# Fitting a nanobody to a DUF2190 family protein

A protein surface that mixes exposed hydrocarbon with backbone groups and charged side chains poses a chemical problem. Burying the nonpolar atoms is favorable, but any polar group stripped of water needs a new partner. Here such a surface belonged to a DUF2190 family protein from a Methanosarcinales archaeon, and the binder was a 116-residue nanobody. All structures and mutational effects were predicted by computation, not measured.

Target sequence: MIDVNTLRPSGIRRKLMMSAVHVVTTAGNYIIGHFPHGATLRGIWFVPTVALTVADEVMDIGITATGKTIIDAVTVPYTTSAIGTPVDIFQTKGTTGGLTELAAGATVWATPTGASTAGTGFFVIEYEDRNN

Starting nanobody: QVQLVESGGGLVRTGGSLRLSCAASGSSSGILYVKWYRQAPGLQREWIATIFGLYFVFYASSVEGRFTGSRENEETVYLYLNNLEPEDTAVYYCEVTFEGDTPSYWGQGTQVTVSS

Predicted structure:
């Protein structure tokens, strides 16, 4: 965990957390972050390590397996998402998304629901610490 | 106008080291990320590292532990290539994306040749 101005060198200090690499073309539920002291979420990025193919991926992000209270159905386009390029998935919250304040002990989950036939990657979560 | 110049390539023996640089000029926005790629003859371009923001760097598994990315300043990024092997022979490119609504920019590449 890095406590520096990693993405925005002026203004509010932000931290980054990186998940393990996941295959995002399966119907799985992946833990992508843990926040023992809580956090305010400021961004979530998906970084492909193997290209998505055939169809876009769609992701739900929540605080439970299959949950979508953080992000409800964001699209990761297979034609424009390049290996190694952070894709900002936090810009689209969806109907039931929008949670940004995580309680102490929270776990963040990603659930791919799309039809892409290939793809792996990891998530980067930008956040501000909380002592809850 | 944004201009990118890669440099630092050359001929080196197996086990040697090089420092590549990527210098970007002409932008009024901060760099959001810099990606390093390499392309060997007849192969597709391979992503090898991303420097995200100022200090966060992540790597392809093929180079992790051997290559180190860093940012010198707002216009210059380095890629340190250590313990080079013949399989690392390629043209190395940087791609820069700035904050805001700016397209990605590429350089012309710098050749790295690793002799056995």
């Amino acid at each position: 965990m890095i406590d520096v101005n990693t993405l925005r060198p002026s203004g509010i200090r932000r931290k980054l957390m990186m998940s393990a690499v996941h295959v995002v073309t399966t119907a799985g539920n992946y833990i992508i972050g843990h926040f023992p002291h809580g956090a305010t979420l400021r961004g979530i990025w998906f970084v492909p390590t193997v290209a998505l193919t055939v169809a876009d991926e769609v992701m739900d992000i929540g605080i439970t397996a299959t949950g979508k209270t953080i992000i409800d159905a964001v699209t990761v386009p297979y034609t424009t998402s390049a290996i190694g390029t952070p894709v900002d998935i936090f810009q689209t919250k969806g109907t039931t998304g929008g949670l940004t304040e995580l309680a102490a002990g929270a776990t963040v989950w990603a659930t791919p629901t799309g039809a892409s036939t290939a793809g792996t990657g990891f998530f980067v979560i930008e956040y501000e610490d909380r002592n809850n | 106008q944004v201009q990118l110049v890669e440099s630092g390539g050359g001929l080196v023996r197996t086990g040697g080291s090089l420092r590549l640089s990527c210098a970007a000029s002409g932008s009024s926005s901060g760099i959001l990320y810099v990606k390093w790629y390499r392309q060997a003859p007849g192969l597709q371009r391979e992503w090898i590292a991303t420097i995200f923001g100022l200090y966060f760097v992540f790597y392809a598994s093929s180079v992790e532990g051997r290559f180190t990315g860093s940012r010198e300043n707002e216009e210059t990024v380095y890629l340190y290539l250590n313990n080079l092997e013949p399989e690392d022979t390629a043209v190395y490119y940087c791609e820069v994306t700035f904050e805001g609504d700016t397209p990605s920019y590429w350089g012309q590449g710098t050749q790295v040749t690793v002799s056995s």

Residues are numbered sequentially along each chain, not by an antibody convention. In the starting model, binder Y33 and K35 in CDR1 lay against target T85, with Y33 also reaching P86. Binder framework residue W47 covered target I83 and G84. In CDR2, T50 hydrogen-bonded to the target's G84 backbone, while F52, F56 and F58 met largely nonpolar side chains. This nanobody was the first working design, and each mutant was built from, and compared with, the working design of the moment.

## K35F, L54G and F58D

This mutant was predicted to bind more weakly than the working design. Binder K35 had hydrogen-bonded to target T85, L54 had grazed target N5 and T6, and F58 had rested on target V47 and F122. The mutant could not be placed reliably, and the loss could not be assigned to any one mutation.

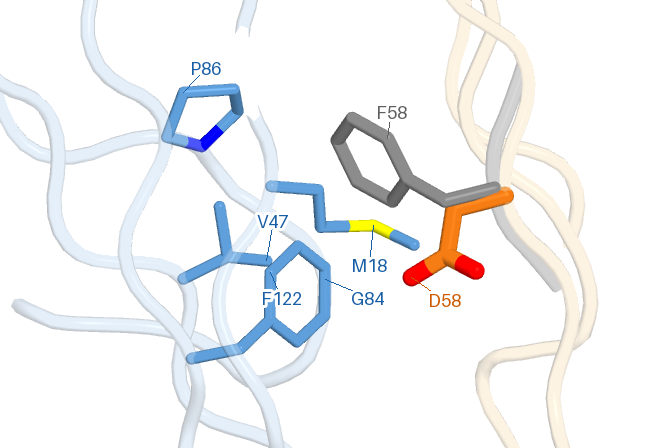
F58D is overlaid on the earlier pose near target V47, P86 and F122, with the old side chain gray, the new one orange and target residues blue. Dashes in these pictures mark polar contacts in a single prediction; the text counts only contacts that most of the models share.

## K35G

With K35G, the nanobody ranked below the working design in predicted binding. Glycine removed the side chain that had both touched and hydrogen-bonded to target T85. It also makes a backbone more flexible, but without a dependable pose, either explanation remained tentative.

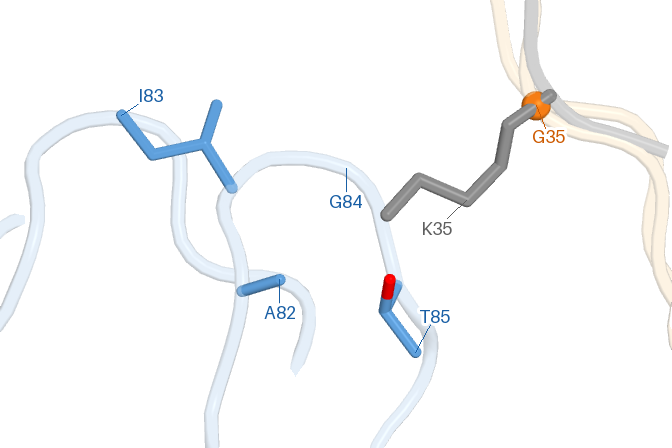
K35G is superimposed on the earlier pose beside target I83, G84 and T85.

## K35H

The K35H mutant was expected to bind less avidly. Histidine can form hydrogen bonds, but it is shorter and stiffer than lysine and usually uncharged. It may have been unable to reproduce the contact with target T85, although its placement was uncertain.

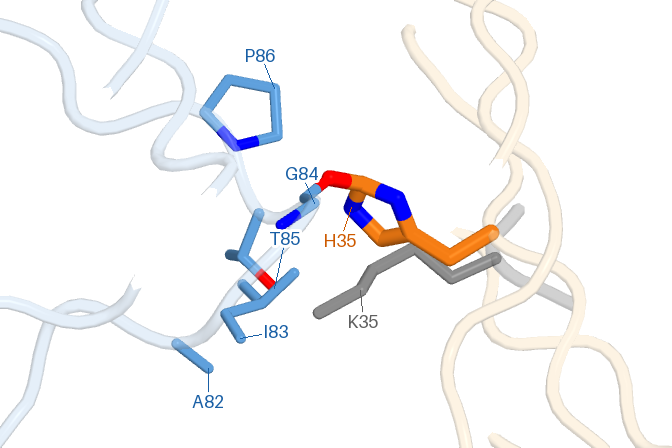
K35H is shown with target G84, T85 and P86.

## F58D

With F58D alone, the modelled hold on the target loosened, and no clear binding arrangement emerged. Aspartate replaced a ring that had covered target V47 and F122. A carboxylate is costly to dehydrate, and these nonpolar side chains presumably offered nothing in return.

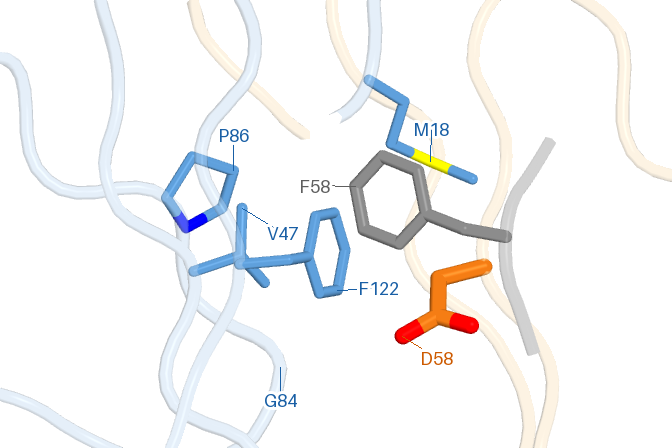
F58D appears with target M18, V47 and F122.

## F52L, Y55R and F58D

Together, these mutations weakened predicted binding and left the pose unresolved. Binder F52 had lain against target W45 and P86, whereas binder Y55 had no persistent partner. Because F58D was unfavorable by itself, the result said little about the other two mutations.

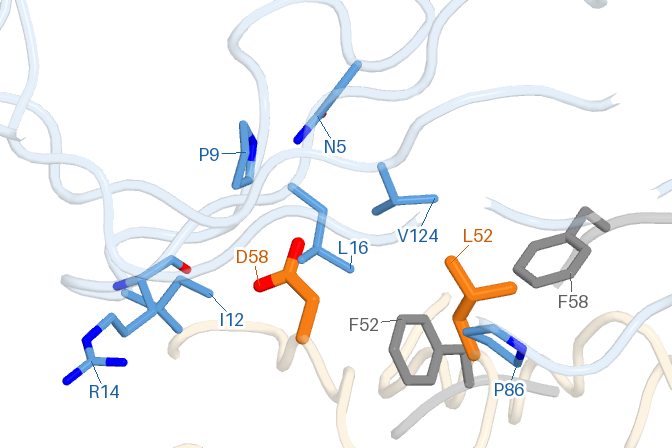
F52L and F58D are shown with target R14, L16, P86 and V124.

## F52S

The F52S mutant was computed to bind less avidly than the working design. Its contacts could not be established, but a small, polar serine probably could not replace the broad face that phenylalanine had presented to target W45 and P86.

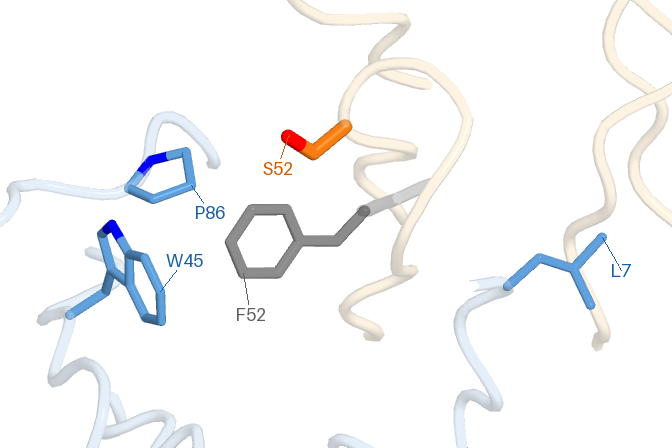
F52S is drawn with target L7, W45 and P86.

## Y33H, L54Y and Y55W

Weaker binding was predicted for this combination. It shrank the binder ring that had touched target T85 and P86, and enlarged two CDR2 residues that had made little contact. No trustworthy pose distinguished these effects, and the starting nanobody remained the working design.

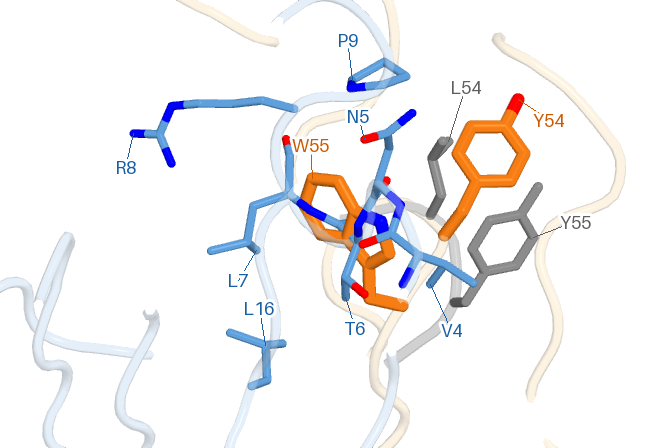
L54Y and Y55W are laid onto the earlier pose near target N5, T6 and L16.

## F58W

With F58W, the nanobody ranked above the working design in predicted binding. Tryptophan kept the contacts with target V47 and F122, extended to M18, G84 and P86, and hydrogen-bonded to the G84 backbone. Its indole offers a larger nonpolar face and an NH donor, which plausibly suited a hydrophobic patch bordered by exposed backbone.

Elsewhere, binder F52 gained contact with target L16, binder F56 reached target M17, and binder E99 formed a salt bridge with target R8. F58W was carried forward.

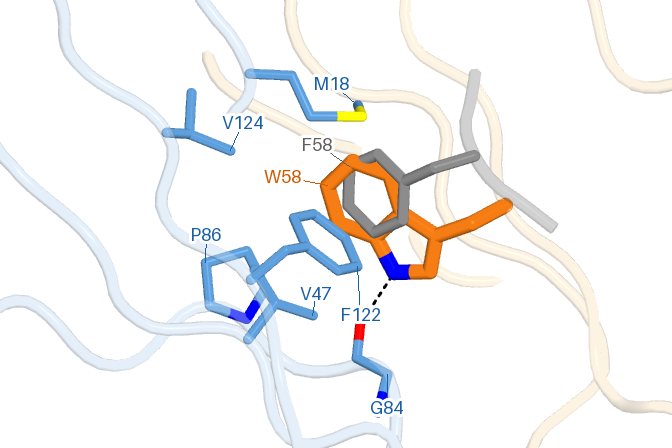
F58W is shown among target M18, V47, G84, P86 and F122.

## F52Q

The F52Q mutant was expected to bind far less avidly than the new working design. Binder F52 now touched target L16, W45, P86 and V124. Glutamine yielded no reliable pose. As with serine, the likely difficulty was a polar group facing a nonpolar cluster.

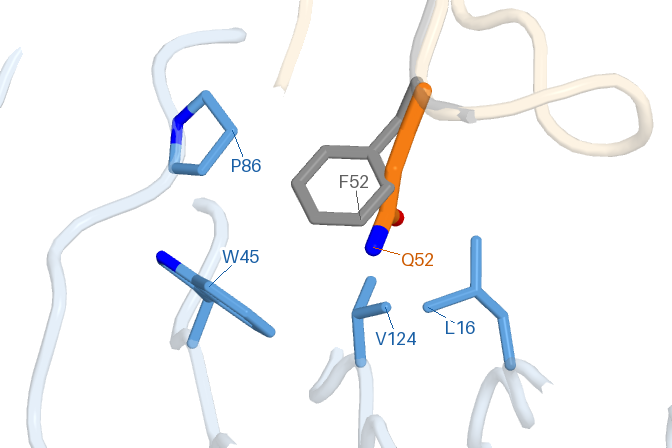
F52Q is overlaid on the earlier pose among target L16, W45, P86 and V124.

## K35E, T50V and F52E

With these mutations, the computed grip on the target loosened greatly. K35E reversed the charge beside target T85, T50V removed the hydroxyl available to the target's G84 backbone, and F52E replaced a well-packed ring with a carboxylate. Each was a plausible liability, but they were not separated, and the new contacts were uncertain.

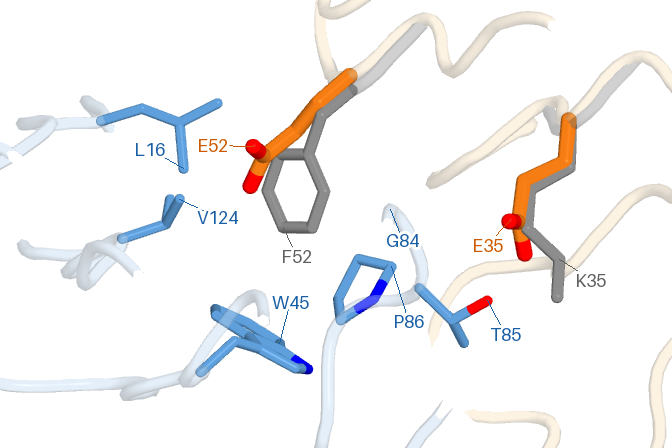
F52E and K35E are superimposed on the earlier pose near target W45, T85 and P86.

## F56P

F56P sharply weakened predicted binding, leaving no credible pose. The binder's phenylalanine had touched target I2, V4, L16, M17, M18 and V124. Proline has much less reach and restricts the backbone, so it may have both uncovered this patch and distorted CDR2.

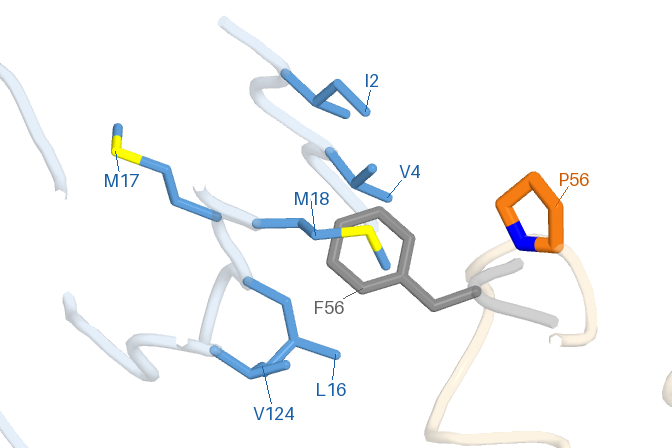
F56P is laid onto the earlier pose beside target L16, M17, M18 and V124.

## G53K

The G53K mutant was predicted to bind far more avidly than the working design. Glycine had only brushed target L16. Lysine lay against target L16, W45 and E126 and formed a salt bridge with E126. Its structure apparently suited this border, with methylene groups to cover nonpolar surface and a terminal charge to meet the carboxylate.

Binder Y55 also gained contact with target L16, and binder W58 with target V124. G53K joined F58W in the working design.

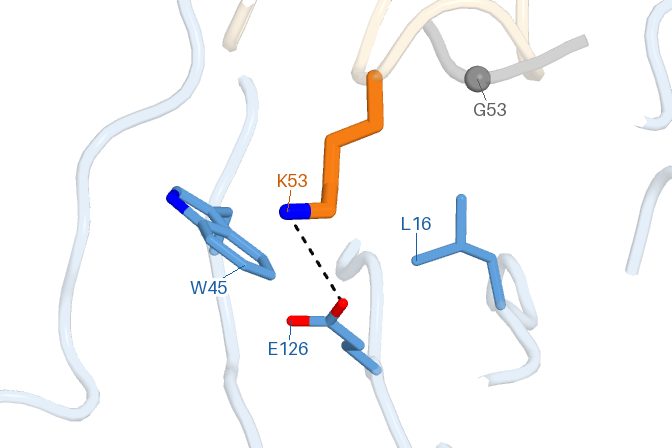
G53K appears beside target L16, W45 and E126.

## V57A

V57A placed the nanobody below the working design in predicted binding. Neither valine nor alanine touched the target consistently, so direct contacts did not explain the result. The pose shifted, suggesting that valine might have helped position its CDR2 neighbors.

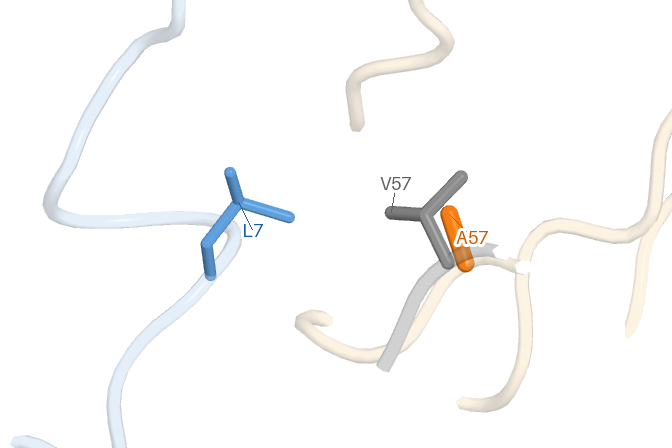
V57A is shown with target L7.

## K35S, Y55S and F56L

This mutant was expected to bind more avidly than the working design. Binder S35 lost lysine's hydrogen bond and only grazed target G84 and T85, while S55 gave up tyrosine's contact with target L16. Binder L56 still covered target L16, M18 and V124, but not M17.

The pose also shifted. Binder framework residue Y37 now hydrogen-bonded to target T85, and binder L54 met target R14 and K15, although binder W58 lost touch with target M18. The new contacts may have outweighed the losses, with Y37 taking over the role of K35. No single mutation could be credited, and all three were carried forward.

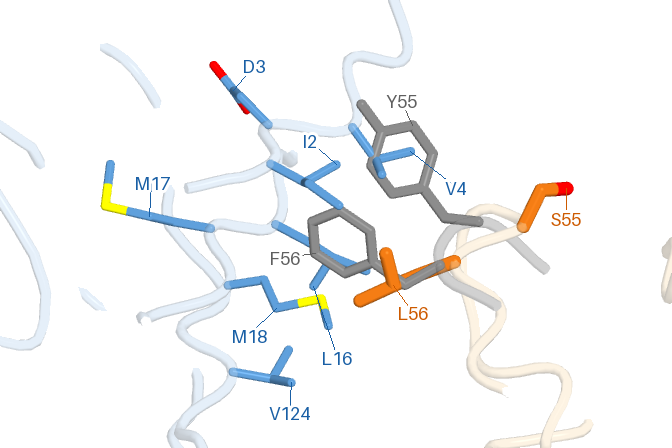
F56L and Y55S are drawn with target L16, M17, M18 and V124.

## Y33K, F52W and W58D

With these mutations, the modelled hold became far looser, and no dependable pose remained. Binder Y33 had covered target T85 and P86, F52 had met the cluster around target W45, and W58 had combined nonpolar contacts with its bond to target G84. The earlier F58D result made aspartate a likely contributor, but the other mutations could not be judged individually. The mutant was set aside.

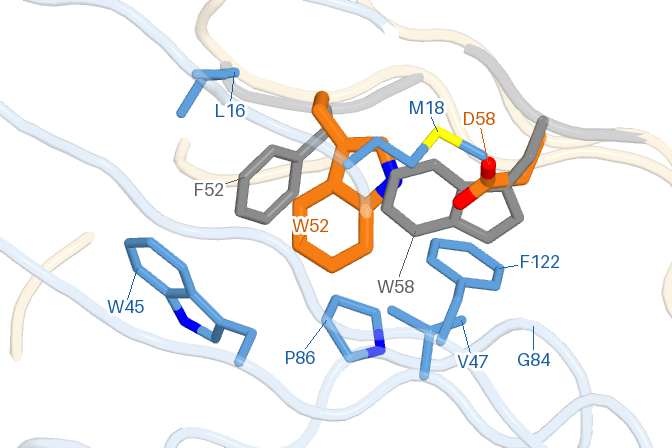
F52W and W58D are overlaid on the earlier pose near target W45, V47, P86 and F122.

## The resulting design

The best design carried K35S, G53K, Y55S, F56L and F58W. It was predicted to bind far better than the starting nanobody, through a confidently modelled interface.

Final sequence: QVQLVESGGGLVRTGGSLRLSCAASGSSSGILYVSWYRQAPGLQREWIATIFKLSLVWYASSVEGRFTGSRENEETVYLYLNNLEPEDTAVYYCEVTFEGDTPSYWGQGTQVTVSS

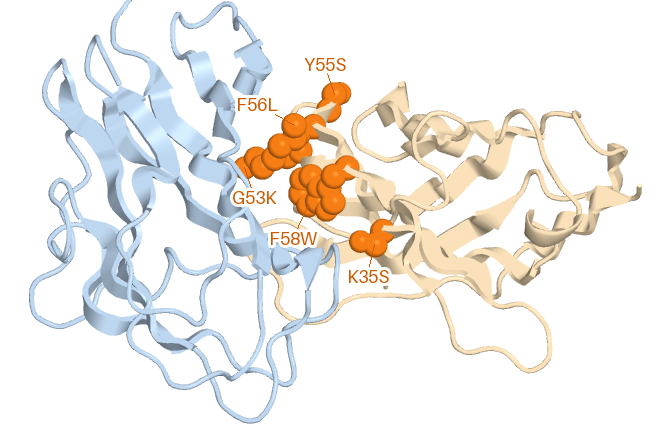
The whole complex is shown with the target pale blue, the binder pale orange and side chains that differ from the start as orange spheres.

## What the target asked of a binder

The predictions favored a CDR2 that covered the target's nonpolar strand residues and neighboring P86. This meant phenylalanine at binder position 52, a sizable hydrophobic residue such as leucine or phenylalanine at 56, and tryptophan at 58, which also bonded to the target's G84 backbone. Lysine was favored at binder position 53, where it paired with target E126 despite the like charge of target R14 nearby. Binder L54 covered target R14 through L16.

Along the target loop from I83 to P86, binder Y33 and W47 supplied aromatic packing, while T50 and Y37 supplied hydrogen bonds. Serine was accommodated at binder position 35 in a combination that gave target T85 another partner, whereas glycine or histidine alone was disfavored. The predictions also argued against polar replacements at binder position 52, proline at 56, aspartate at 58, and trimming V57 to alanine, even though that valine had no steady contact with the target.